# Designing a minibinder for an Arthrobacter PspA/IM30 family protein

The target is a PspA/IM30 family protein from an unclassified Arthrobacter.

Target sequence: MLIWLHTRHFTGLQQWERRRALVAQKVDGHTNTPNAYKSLTDLQDVARNMETMFRKRTDRINERLAVVQQRCDEIDRSLRELERSKLKLESSRMLHADRENLRKAMADLAGTPEASISEARDPLLRDELGDAREAIALAEALLELKED

Starting binder: SKEEAIKRILEKKEQYSRFFANIRRDLADEMDGAGDNDDKVEVIKEVKEIADELEEPIMEVLDMDLEEVLAAN

Predicted starting complex, target first:
Amino acid sequence: MLIWLHTRHFTGLQQWERRRALVAQKVDGHTNTPNAYKSLTDLQDVARNMETMFRKRTDRINERLAVVQQRCDEIDRSLRELERSKLKLESSRMLHADRENLRKAMADLAGTPEASISEARDPLLRDELGDAREAIALAEALLELKED
Amino acid sequence: SKEEAIKRILEKKEQYSRFFANIRRDLADEMDGAGDNDDKVEVIKEVKEIADELEEPIMEVLDMDLEEVLAAN
Repeated sequence: MLIWLHTRHFTGLQQWERRRALVAQKVDGHTNTPNAYKSLTDLQDVARNMETMFRKRTDRINERLAVVQQRCDEIDRSLRELERSKLKLESSRMLHADRENLRKAMADLAGTPEASISEARDPLLRDELGDAREAIALAEALLELKED
Repeated sequence: SKEEAIKRILEKKEQYSRFFANIRRDLADEMDGAGDNDDKVEVIKEVKEIADELEEPIMEVLDMDLEEVLAAN
């Protein structure tokens, strides 16, 4: 995992920074022992090289972490867009189902011919059937407004 | 190549092994010459301790790099 790799290399950088600093602190006191002085100087150079190596490794991992974070942010935005599109599609599906149900109700009512409505012997029944057709037409118009 | 990477890591391990062996030899020679000089003896011991403290972490880094190369398949 990239986070574990970063932690490992950043820890290594901190350890070698500390080691380089400790070795550098010791160099000042060793002028009367030429072999020890030479050896300490060589050890200091090795510690510096190790610190530099871990710094480069950590920088490279930080670059990769930044790219991964950018990709995560892009995916998160895409998921949010997909969820909004899903909700819009679901709303459109519900409106389509409501329109289909209304169309079926209008077809059932239209199976009662206009002449049959006019020929109804009961004036209250005639008015009720007419009101039902108007109510269905209004309901259909309202459903069409909600589609937008 | 993988084989070349392994060879380079092993060569570096050998180079550092010789490096630390040479440091220990030079410090031992200087210790023999120090006699009863407590200041010189203490300095030589400090540098030897630093060498001992650095060798293991360096070999560990090279061992981990070797393991990474071997696991690449």

All structures and binding effects here are model predictions, so experiments might show something different.

## Along the binder's second helix

Step 1. What comes of changing binder proline 57 to alanine?

Prediction: Predicted affinity holds steady. Proline rests against target Trp16 and Arg19, while alanine keeps only Trp16, suggesting that this Arg19 contact is dispensable. The starting design remains the current lead.

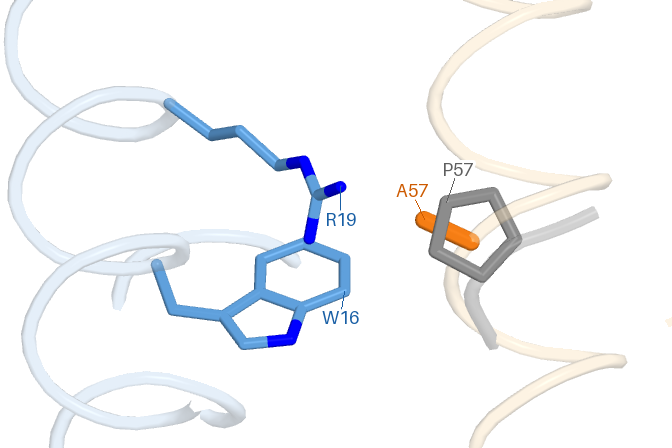
Proline 57 to alanine beside target Trp16 and Arg19, with the old side chain gray, the new one orange and target residues blue. Dashes in these pictures mark polar contacts in a single prediction; the description keeps to bonds found in a majority of the models.

Step 2. What about glutamate 46 to tryptophan?

Prediction: Predicted affinity is about the same, so glutamate stays. A salt bridge to target Lys26 gives way to a glancing contact with target Leu22, at no evident net cost.

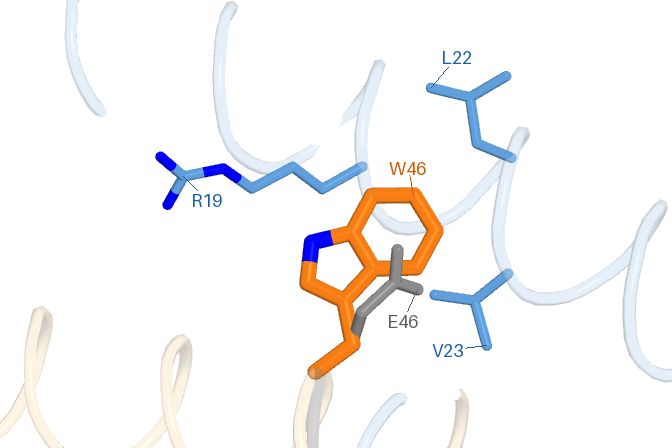
Glutamate 46 to tryptophan near target Arg19, Leu22 and Val23, with the old binder overlaid on the new pose.

Step 3. Does reversing a charge, lysine 40 to glutamate, matter?

Prediction: Modelled affinity stays level, and lysine is retained. Either side chain lies against target Thr33, which suggests little preference for charge here.

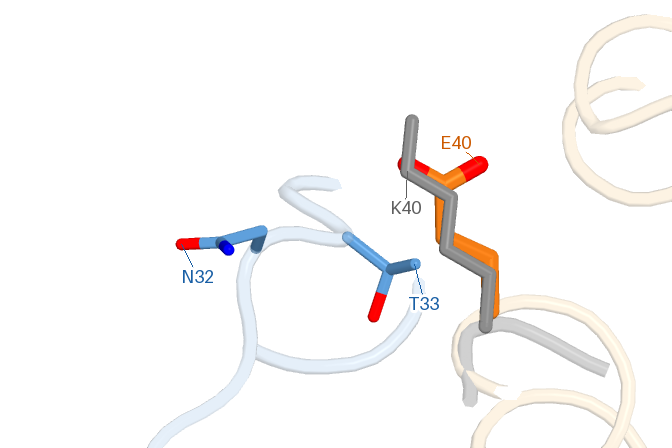
Lysine 40 to glutamate beside target Asn32 and Thr33.

## The centre and edges of the interface

Step 4. In the first helix, what does isoleucine 23 to methionine do?

Prediction: Predicted affinity rises, and this design becomes the current lead. Both residues meet target Ser39 and Leu43, but flexible, unbranched methionine may fit them better. Elsewhere, binder Glu30 and Glu46 gain hydrogen bonds to target Asn35 and His30, respectively, while binder Phe20 loosens from target Leu43 and binder Asp26 leaves Asn35.

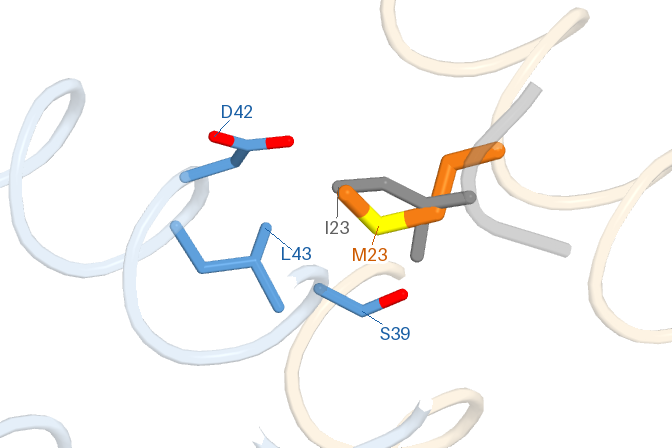
Isoleucine 23 to methionine beside target Ser39, Asp42 and Leu43.

Step 5. Late in the second helix, how does glutamate 68 to aspartate fare?

Prediction: There is little change in predicted affinity, and glutamate stays. The shorter acid preserves the salt bridge to target Arg8.

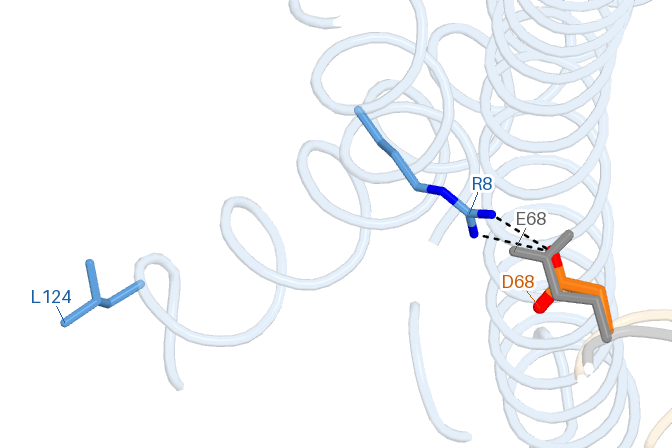
Glutamate 68 to aspartate near target Arg8 and Leu124.

Step 6. Earlier in that helix, what follows from isoleucine 44 to valine?

Prediction: Predicted affinity falls, so isoleucine stays. It has no stable target contact in the current lead, and valine only grazes target Ala36. The cost may be indirect: among other shifts, binder Phe19 loses target Leu43, and both hydrogen bonds gained in step 4 disappear.

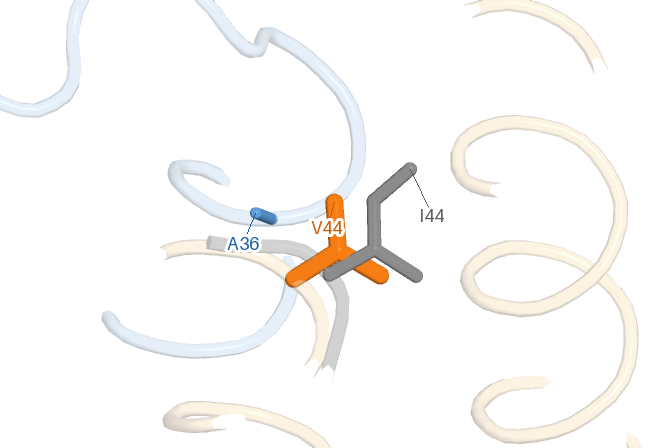
Isoleucine 44 to valine beside target Ala36.

## Around target Leu43

Step 7. What is the effect of isoleucine 50 to methionine, in the second helix?

Prediction: Computed affinity hardly moves, and the current lead stands. Methionine keeps isoleucine's contacts with target Lys26 and Leu43 and adds Val23 and Leu40. Binder Glu46 loses its salt bridge to Lys26, however, perhaps offsetting the extra packing.

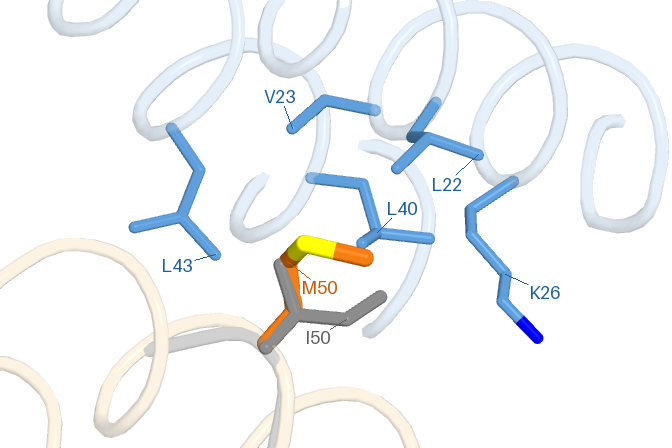
Isoleucine 50 to methionine among target Val23, Lys26, Leu40 and Leu43.

Step 8. And isoleucine 50 to phenylalanine?

Prediction: Here predicted affinity falls, and the replacement is dropped. The ring reaches target Val23 and Leu40 but gives up Lys26 and Leu43, and the losses of step 6 recur. A rigid ring may fit this space less easily than either aliphatic chain.

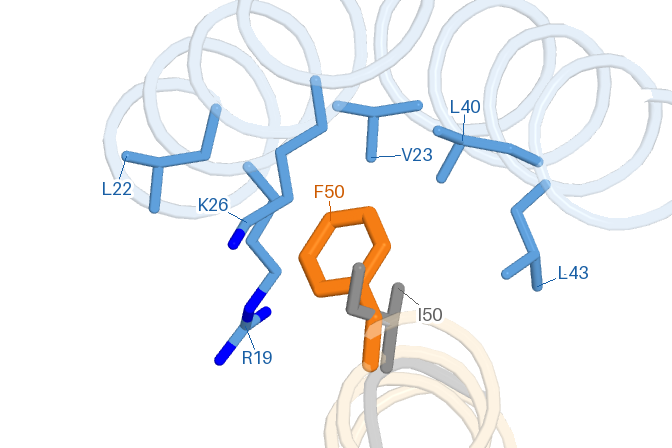
Isoleucine 50 to phenylalanine among target Val23, Lys26, Leu40 and Leu43.

Step 9. How does the first helix take phenylalanine 20 to tryptophan?

Prediction: Modelled affinity falls, so phenylalanine stays. It only brushes target Leu43, and tryptophan merely skims Leu43 and Val46. Binder Ile58 gains contact with target Val46, while binder Glu30 loses a hydrogen bond to target Asn35. These contacts offer no clear explanation.

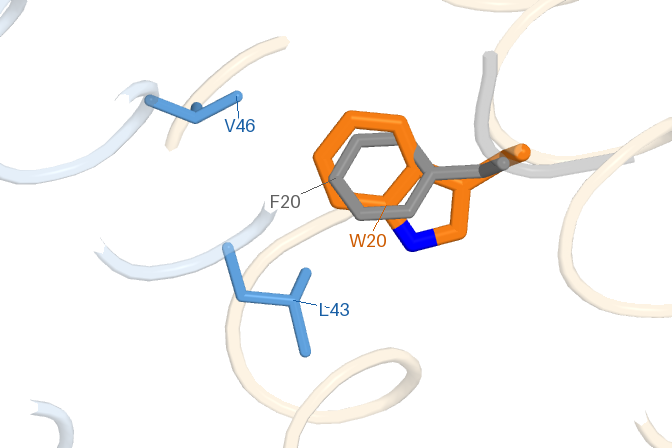
Phenylalanine 20 to tryptophan beside target Leu43 and Val46.

## Charged contacts and the nonpolar face

Step 10. In the second helix, what does glutamate 68 to leucine do?

Prediction: Predicted affinity is essentially unchanged, and glutamate remains. Leucine loses the salt bridge to target Arg8 and finds no lasting partner. Together with step 5, this suggests the bridge contributes little.

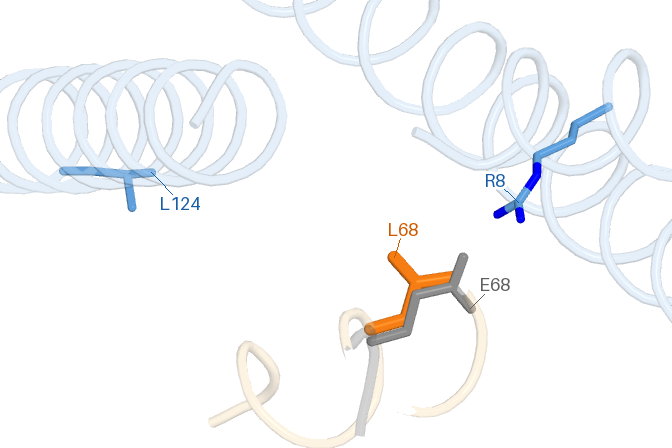
Glutamate 68 to leucine near target Arg8 and Leu124.

Step 11. What about tyrosine 16 to leucine, in the first helix?

Prediction: Affinity is predicted to fall, so tyrosine is kept. Its ring lies against target Val46, which the shorter leucine apparently cannot hold. The losses of step 6 also return.

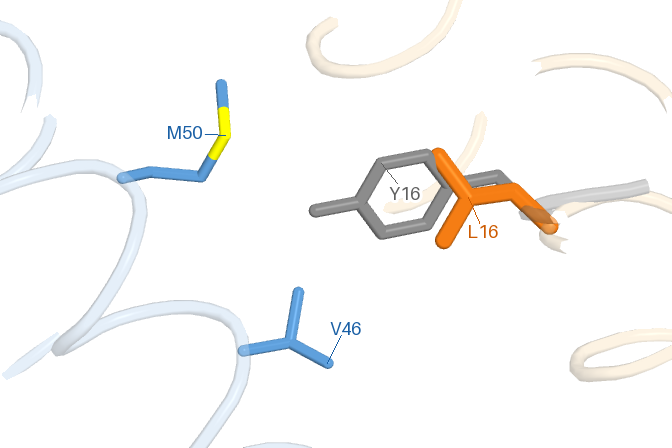
Tyrosine 16 to leucine near target Val46 and Met50.

Step 12. How does glutamate 46 to lysine fare in the second helix?

Prediction: Predicted affinity falls, and glutamate stays. The salt bridge to target Lys26 and hydrogen bond to target His30 vanish, leaving a positive charge beside Lys26. Since tryptophan is tolerated in step 2, repulsion or loss of the newer His30 bond is a likelier cause than the missing bridge.

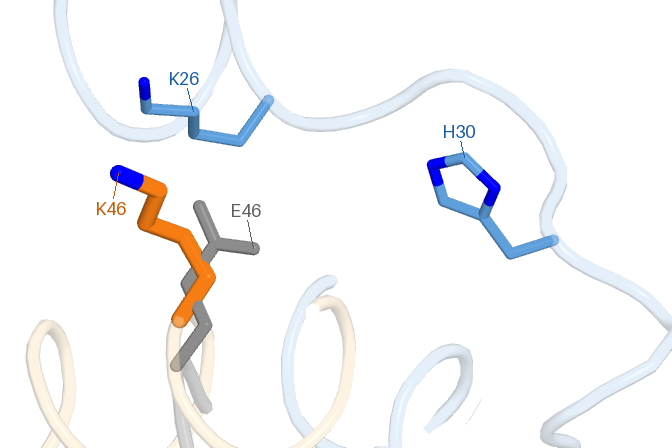
Glutamate 46 to lysine beside target Lys26 and His30.

Step 13. What follows from methionine 23 to asparagine, in the first helix?

Prediction: Computed affinity falls sharply, so methionine remains. Asparagine forms a hydrogen bond to target Ser39 but gives up the packing against Ser39 and Leu43. A polar bond seems a poor substitute for the nonpolar cover of methionine or isoleucine.

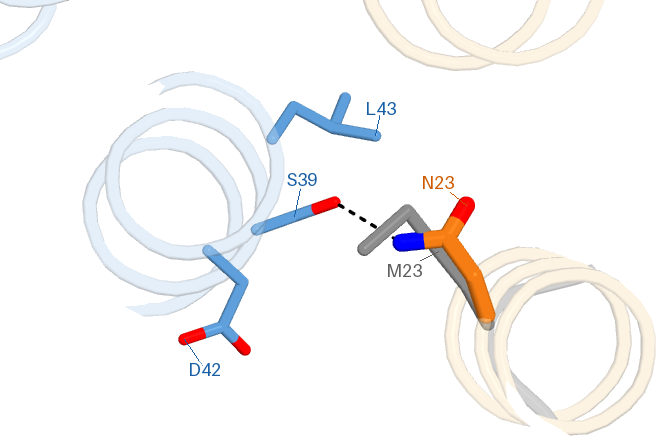
Methionine 23 to asparagine beside target Ser39, Asp42 and Leu43.

Step 14. And leucine 54 to lysine, midway along the second helix?

Prediction: The fall in predicted affinity is large, and leucine stays. It nestles against target Trp16, Arg19 and Leu43, whereas the lysine variant cannot be placed reliably on the target. Burying a positive charge near Arg19 is a plausible cause, though the new contacts are unknown.

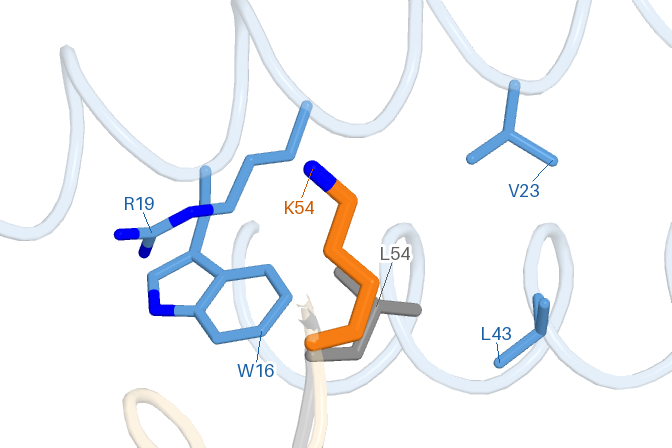
Leucine 54 to lysine with target Trp16, Arg19, Val23 and Leu43.

## The flanks of the interface

Step 15. Late in the second helix, what does aspartate 65 to tryptophan do?

Prediction: Modelled affinity falls, so aspartate is retained. Its salt bridge to target Arg57 becomes packing against target Met53 and Arg57, and binder Glu68 switches its bridge from target Arg8 to Arg57. A small acid seems to suit this spot better than a bulky ring.

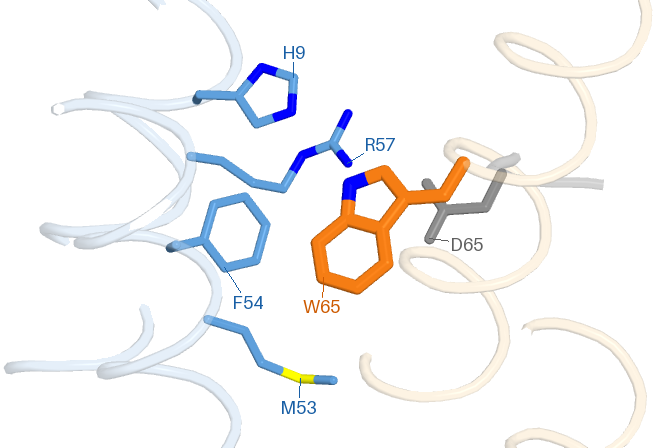
Aspartate 65 to tryptophan near target Met53, Phe54 and Arg57.

Step 16. Early in the same helix, what does valine 43 to lysine do?

Prediction: Predicted affinity rises, making this the current lead. Valine simply rests against target His30. Lysine keeps that contact and adds hydrogen bonds to the target's Gly29 backbone and Asn32, while its own backbone bonds to His30. Its reach and polar tip probably suit this loop. Nearby, binder Asp26 and Leu27 regain target Asn35 and Ala36, respectively, while binder Glu30 loses the bond gained in step 4.

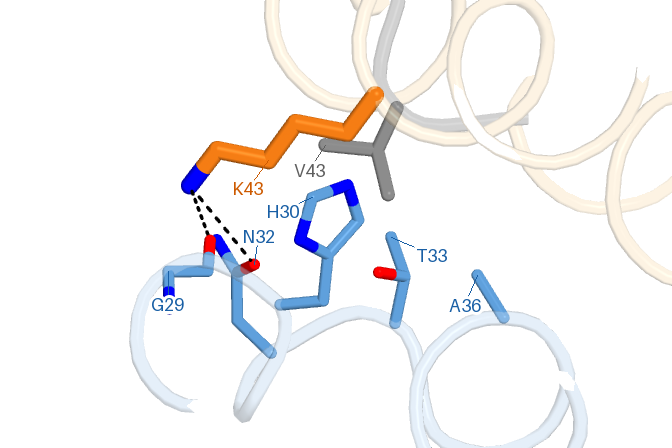
Valine 43 to lysine beside target Gly29, His30 and Asn32.

## The whole interface

The best design carries isoleucine 23 to methionine and valine 43 to lysine. Its predicted affinity is far above the starting binder's, and its interface is modelled with confidence.

Final binder: SKEEAIKRILEKKEQYSRFFANMRRDLADEMDGAGDNDDKVEKIKEVKEIADELEEPIMEVLDMDLEEVLAAN

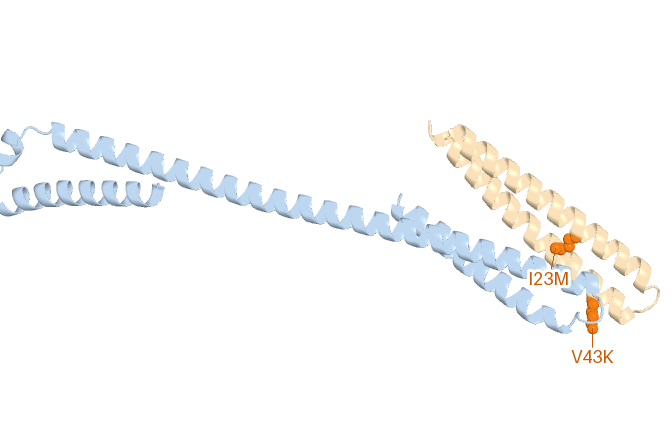
The final complex, with the target pale blue, the binder pale orange and the changed side chains, Met23 and Lys43, as orange spheres.

The predictions favor nonpolar binder residues along the target's helices: Met23 and Leu54 around target Leu43, and the aromatic Tyr16 against target Val46. They also favor keeping binder Ile44 and Phe20, for less clear reasons, and an aliphatic chain at position 50. Toward the edges they prefer polar partners, with binder Lys43 at the target's Gly29 to Asn32 loop and binder Asp65 beside target Arg57. Binder positions 40, 57 and 68 tolerate the replacements tried.

The largest predicted losses come from putting a polar residue at binder position 23 or a positive charge at 54. The predictions also argue against a positive charge at 46, facing target Lys26, and against added aromatic bulk at 20, 50 or 65.